# A nanobody against a phage acetyltransferase

A loop tyrosine, offering both an aromatic ring and a hydroxyl, sits amid this site on an acetyltransferase from unclassified Caudoviricetes. The binder is a 117-residue nanobody.

Target sequence: MEDGTHEFKYESASCDVVIRKGVAKVLYVYSKHRGRGHAKGLLRRVTEWADENGLELTLTAQGYGGPVQTMLDQNQLIKFYESFGFERADDEGCMTHVEMIRRVA

Starting binder: QVQLVESGGGLVQPGGSLRLSCAASRSLRDFPLVGWYRQAPGKERESVASHTLTGRTFYADSVKGRFTISRDNAKNTVYLQMNSLKPEDTAVYYCTTQDEWGKTGSWGQGTQVTVSS

Structure prediction before any mutation:
């Protein structure tokens, strides 16, 4: 997959996927209307697209202090991503910035 | 590496306006996000406004409706239009970029904004 930026949208949720040197990073996940499954539907589409294209996905779970506001605390955010097959990849113990990776299914 | 130079800060009365500029040494198209953070004395640095490469914008609740981020890719410059300024907006304002990993890579020296009678 070529380097580039892909925007994904589902209902009131959106994110970017940035591909650089064969690595895909999910950035700026946002949902205007929380609790309605919009972010869930968004991530389902992103992960399906990633599997169709043979892409491993990475992200940083950061529930506070970033440029995009979220209503989830850090544990809830990690659990949300884990439900899509993301696993913690950073064993340095940083609780505010948790690196996560999802293998191709 | 990117070098960022902020300008446009100053002393302004409550209700006034300022326009901050941030000149970048590289194309803004190289960065998935450019934005503004601020830090008031004794407080943590906080995100104020951000603009993604795909055109999405995000604002802190405390400035929404009053501040507008924009960019001019031809000039490699990002702007922050600040209207209806309040004393609580007094801070050093920093321009920043994020790399493809979402990491904040560089900070400028900042520009002081003081809102006071």
């Amino acid at each position: 997959m070529e380097d580039g930026t892909h925007e994904f949208k589902y209902e009131s949720a959106s994110c970017d996927v940035v591909i650089r040197k064969g690595v895909a990073k999910v950035l700026y996940v946002y949902s205007k209307h929380r609790g309605r499954g919009h972010a869930k539907g968004l991530l389902r589409r992103v992960t399906e697209w990633a599997d169709e294209n043979g892409l491993e996905l990475t992200l940083t779970a950061q529930g506070y202090g970033g440029p995009v506001q979220t209503m989830l605390d850090q544990n809830q955010l990690i659990k949300f991503y884990e439900s899509f097959g993301f696993e913690r990849a950073d064993d340095e113990g940083c609780m505010t910035h948790v690196e996560m990776i999802r293998r191709v299914a | 590496q990117v070098q960022l130079v902020e300008s446009g800060g100053g002393l302004v009365q409550p209700g006034g306006s300022l326009r901050l500029s941030c000149a970048a040494s590289r194309s803004l198209r190289d960065f998935p996000l450019v934005g503004w953070y601020r830090q008031a004395p004794g407080k943590e640095r906080e995100s104020v406004a951000s603009h993604t490469l795909t055109g999405r914008t995000f604002y802190a609740d405390s400035v929404k409706g009053r501040f507008t981020i924009s960019r001019d890719n031809a000039k490699n410059t990002v702007y922050l239009q600040m209207n209806s300024l309040k004393p609580e907006d007094t801070a050093v304002y920093y321009c920043t970029t994020q790399d493809e990993w979402g990491k904040t890579g560089s900070w400028g020296q900042g520009t002081q904004v003081t809102v006071s009678s």

All structures and binding outcomes here are computed, and none has been measured. Numbering is sequential along each chain, with no antibody scheme, and residues belong to the binder unless marked as the target's.

The tyrosine is target Y28. It initially meets P32 and L33 of CDR1, T52, R56 and F58 of CDR2, and Q98 of CDR3. A script chooses the changes, and each design is built on and compared with the template, the best design so far.

## The loops around the tyrosine

Could P32->S/K103->E give the binder a tighter hold on the target?

Result: Yes, a far tighter hold is predicted, and both changes enter the template. P32 lies against target V18, L27 and Y28, whereas serine keeps only the tyrosine contact and adds a hydrogen bond to it. In CDR3, position 103 trades a salt bridge with target E99 for a glancing contact with target K25, while W101 gains target V18. Neither change can be credited alone.

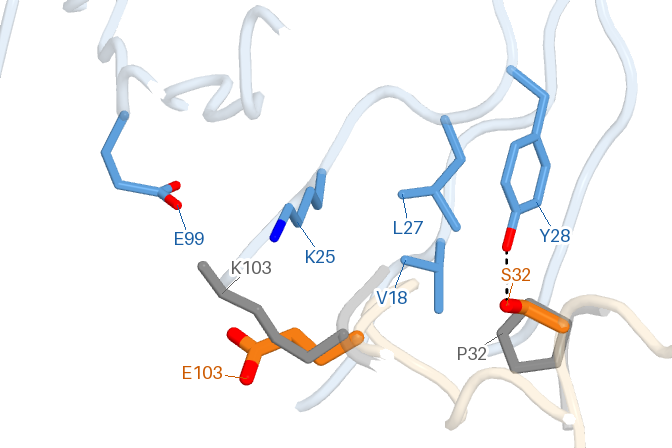
P32->S/K103->E, with old side chains gray, new ones orange, and target V18, K25, L27, Y28 and E99 blue. Here and below, any dashes link polar atoms that lie close in one sampled model; only those that persist from model to model count as bonds in the text.

## The charged strands and their neighbors

What's the binding verdict on T52->D/T54->S?

Result: Unfavorable, with far weaker predicted binding. T52 normally rests on target Y28, while T54 touches target E7 and hydrogen-bonds to target D16. The design has no reliable bound arrangement, plausibly because those acids repel the new aspartate.

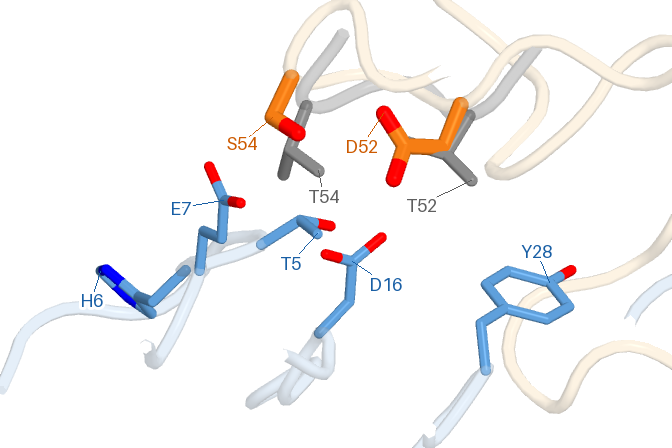
T52->D/T54->S laid onto the template's pose, near target E7, D16 and Y28.

Is R56->D/E100->L tolerated without loss of affinity?

Result: No, much of the predicted affinity is lost. In the template, R56 forms a salt bridge with target D16 and hydrogen bonds with target S14 and Y28, while E100 pairs with target R20. Removing both charge pairs may explain why the design cannot be placed with confidence.

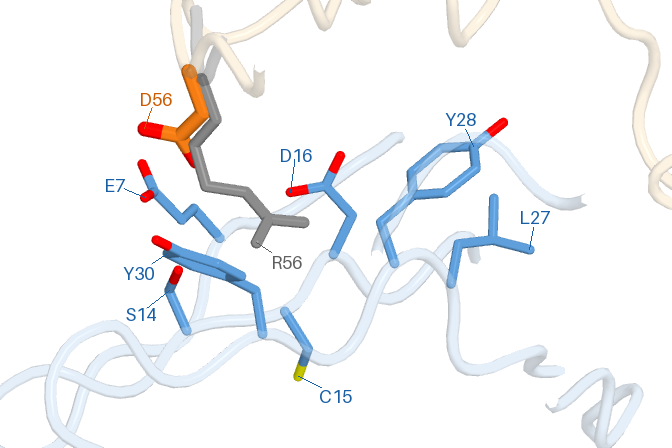
R56->D laid onto the template's pose, near target S14, D16 and Y28.

Could S32->N/E103->R tighten the hold?

Result: No, the modelled hold is looser. Asparagine only grazes target Y28, without serine's hydrogen bond, and R103 finds no steady partner. T54 loses target E7 and W101 loses target V18. New links from D61 to target R34 and Q69 apparently do not compensate.

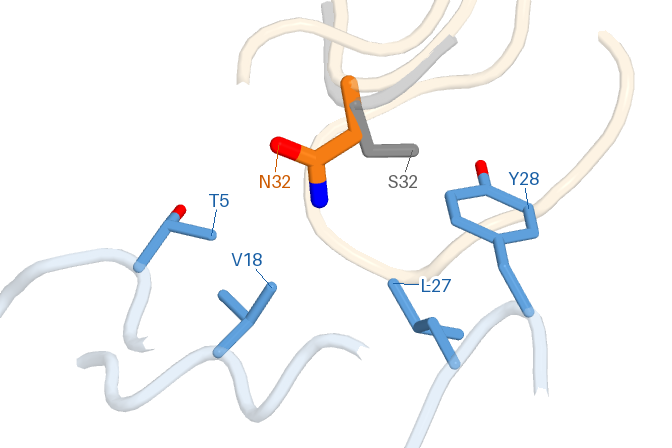
S32->N beside target T5, V18, L27 and Y28.

What's the verdict on S32->E/R56->L?

Result: Unfavorable, with binding expected to be far weaker. No convincing complex emerges. Leucine cannot reproduce arginine's hydrogen bonds or its pairing with target D16, and glutamate may fit poorly where serine meets target Y28.

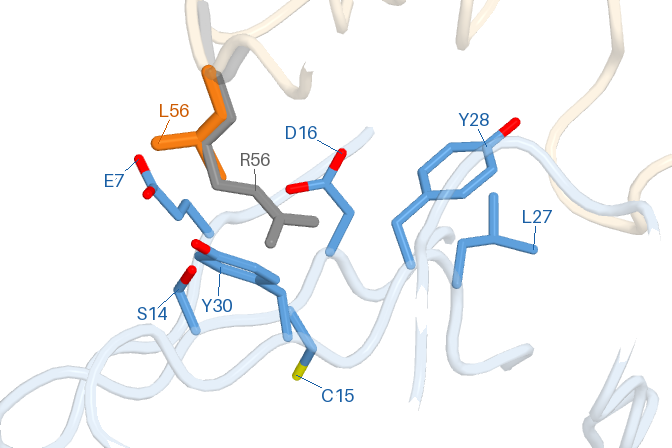
R56->L laid onto the template's pose, near target S14, D16 and Y28.

## The hydrophobic loop patch

Is L33->V/F58->G tolerated without loss of affinity?

Result: No, computed affinity falls sharply. L33 covers target Y28 and P67, and F58 covers target Y30 and V68. Shortening one side chain and deleting the other probably strips away nonpolar packing, though the design's placement is uncertain.

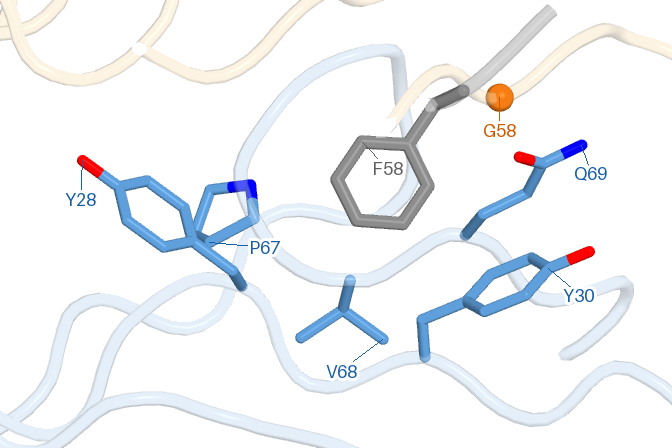
F58->G beside target Y28, Y30, P67 and V68.

Could F58->H/Y59->K give a tighter hold?

Result: No, a far looser hold is predicted. Histidine still meets target Y30 and V68, and position 59, previously without a steady partner, brushes target Q69. Framework Y37 and S47 gain hydrogen bonds to the target backbone, but R56 loses its own, along with its packing against target Y28. This suggests a shift that unseats the arginine.

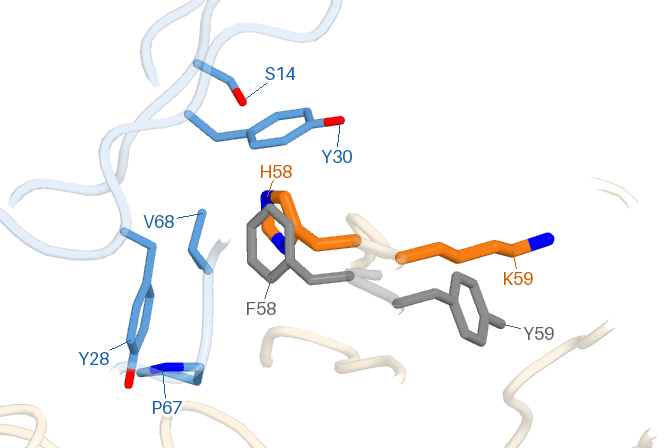
F58->H/Y59->K beside target Y28, Y30 and V68.

## CDR3 and the surface it faces

What's the binding verdict on S32->P/E103->Y?

Result: Unfavorable, with much weaker modelled binding. The restored proline skims target Y28 without a hydrogen bond, and W101 loses target V18. Y103 gains packing and a hydrogen bond with target E99, and D61 bonds to target Q69, but these seem a poor exchange.

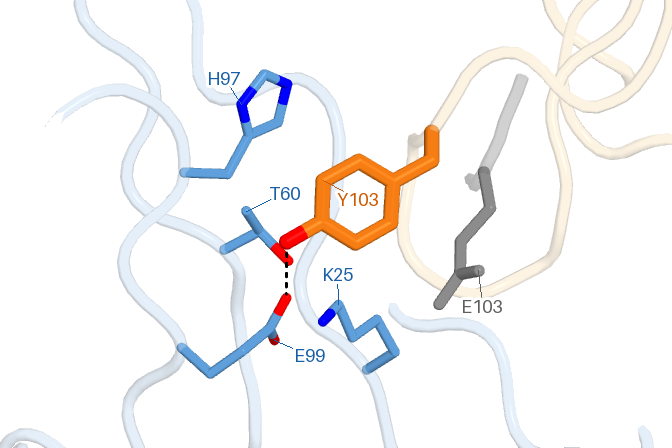
E103->Y beside target K25, H97 and E99.

Is Q98->K/W101->Y tolerated without loss of affinity?

Result: No, predicted affinity drops. Lysine lies against target Y28 and P67 but lacks glutamine's hydrogen bond. Where W101 spans target V18, R20, V23 and K25, the smaller tyrosine keeps only the arginine contact and a backbone hydrogen bond with the lysine. E103 pairs with target K25 but also nears the like charge of target E99.

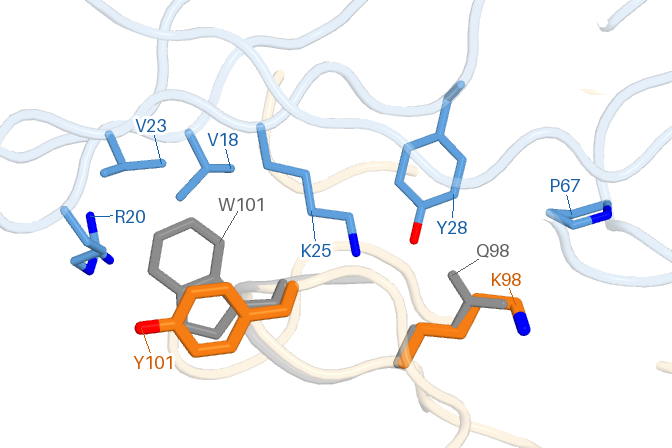
Q98->K/W101->Y beside target V18, R20, K25 and Y28.

Could Q98->T/W101->I tighten the hold?

Result: No, the computed hold loosens. Threonine scarcely reaches target Y28, and isoleucine retains only target R20 among tryptophan's partners. Both side chains may be too short, and a new salt bridge from E103 to target K25 does not offset the losses.

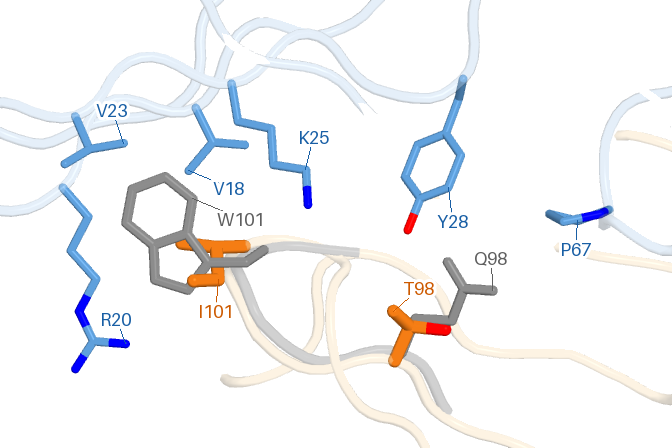
Q98->T/W101->I beside target V18, R20, K25 and Y28.

## CDR2 and the neighboring loops

What's the verdict on S32->A/R56->P?

Result: Unfavorable, with far weaker binding predicted. Alanine lacks the hydroxyl that serine offers target Y28. Proline cannot pair with target D16 and may distort CDR2. No dependable pose is available to check either explanation.

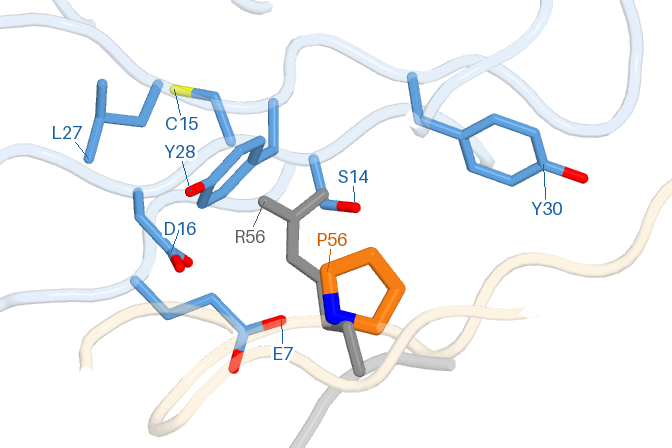
R56->P laid onto the template's pose, near target S14, D16 and Y28.

Is F58->V/E100->Y tolerated without loss of affinity?

Result: No, a large loss is expected. Valine still touches target Y30 and V68, while Y100 replaces the salt bridge to target R20 with packing against target V18 and R20. S47 and S50 gain hydrogen bonds to the backbone of target P67, but R56 stops packing against target Y28 and W101 loses target V18. The cost may therefore extend beyond the changed positions.

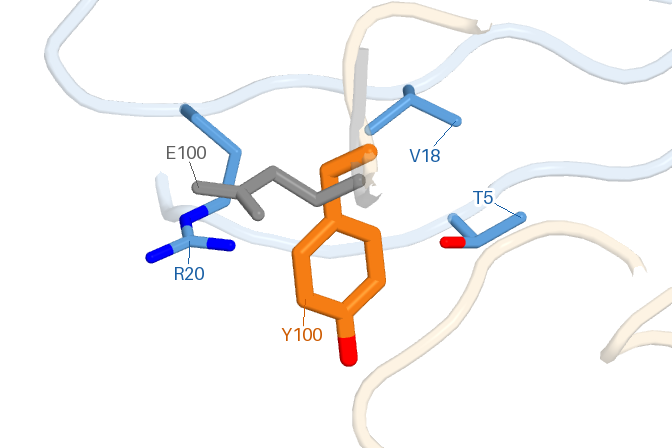
E100->Y beside target T5, V18 and R20.

Could S50->Y/G102->A give a tighter hold?

Result: No, the predicted hold is far looser. S50 in CDR2 lightly touches target P67, as G102 in CDR3 does target L27 and Y28. Larger residues might crowd these spots or reshape a loop, but with no trustworthy pose, the contacts leave the loss unexplained.

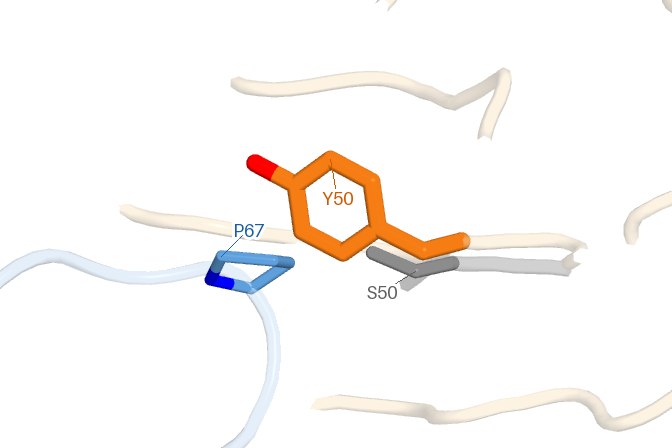
S50->Y beside target P67.

## The tyrosine, the proline and their flanks

What's the binding verdict on L33->Q/Q98->R?

Result: Unfavorable, with weaker computed binding. Both new residues lie against target Y28 and P67, but position 98 loses its hydrogen bond and position 33 becomes polar, either of which could be costly. E103 again pairs with target K25 while approaching the acidic target E99.

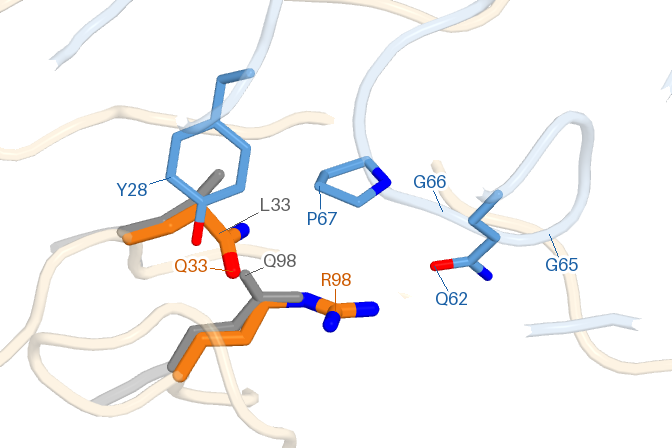
L33->Q/Q98->R beside target Y28 and P67.

Is L33->D/F58->Y tolerated without loss of affinity?

Result: No, modelled affinity falls steeply, and no clear binding mode appears. Aspartate puts a charge where leucine covers target Y28 and P67, probably an expensive place to shed water. The added hydroxyl near target Y30 and V68 could also contribute.

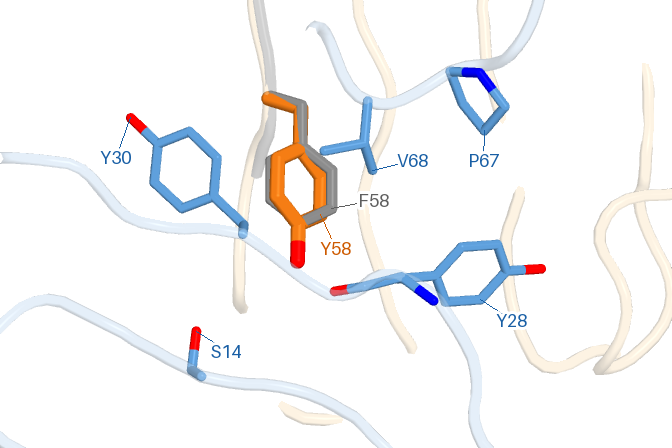
F58->Y laid onto the template's pose, near target Y30 and V68.

Could L33->V/T54->D tighten the hold?

Result: No, a much looser hold is expected, and the binder's position is unresolved. Aspartate replaces a hydrogen-bond partner of target D16 with a like charge, so repulsion is plausible. Valine may also cover target Y28 and P67 less well than leucine.

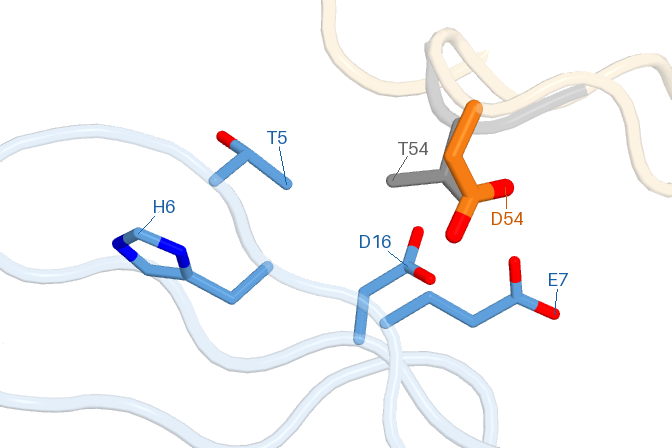
T54->D laid onto the template's pose, near target E7 and D16.

What's the verdict on Q98->E/G105->R?

Result: Favorable, with stronger predicted binding, and both changes enter the template. Glutamate preserves glutamine's packing and hydrogen bond with target Y28, and may accept that bond more strongly. Position 105 in CDR3 goes from no steady contact to brushing target P67. E103 gains a salt bridge with target K25, but weaker designs share it, so the contacts do not settle the cause.

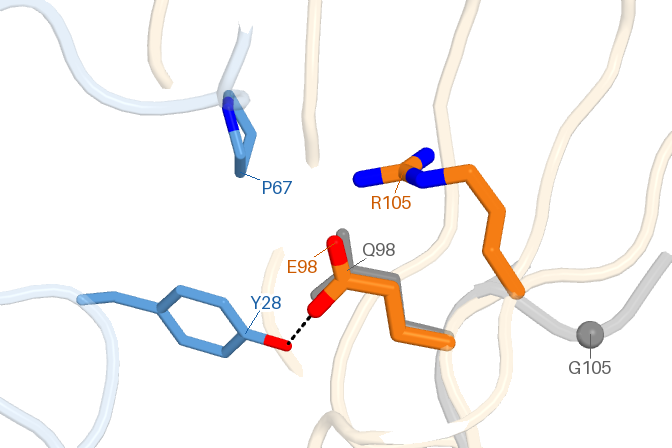
Q98->E/G105->R beside target Y28 and P67.

## The whole interface

The best design carries P32->S/Q98->E/K103->E/G105->R. Its interface is modelled with confidence, and it is predicted to bind far better than the start.

Final binder: QVQLVESGGGLVQPGGSLRLSCAASRSLRDFSLVGWYRQAPGKERESVASHTLTGRTFYADSVKGRFTISRDNAKNTVYLQMNSLKPEDTAVYYCTTEDEWGETRSWGQGTQVTVSS

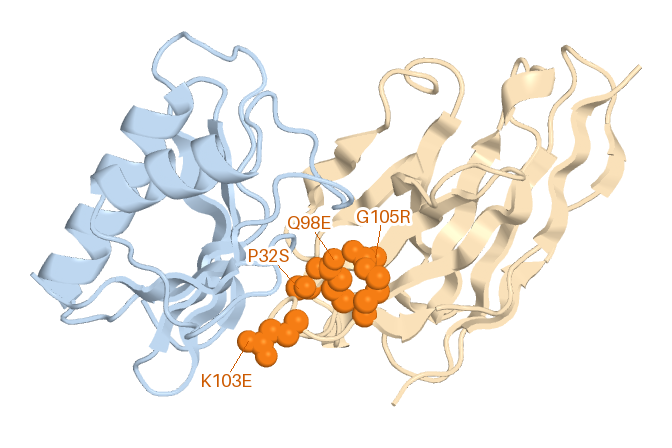
The final complex, with the target pale blue, the binder pale orange and the changed side chains as orange spheres.

Because the changes come in pairs, preferences at single positions are inferences. The predictions favor surrounding target Y28 with hydrogen-bond partners, a small serine at 32 and glutamate or glutamine at 98, beside a nonpolar leucine at 33. The acidic patch at target E7 and D16 suits arginine at 56 and neutral threonines at 52 and 54. Phenylalanine at 58 and tryptophan at 101 supply broad aromatic packing, while glutamates at 100 and 103 complement target R20 and K25.

The predictions disfavor aspartate at 33, 52, 54 or 56, the replacements tried for R56, smaller side chains at 58 or 101, and added bulk at 50 and 102 together. They also argue against trading the central contacts for new ones at the rim.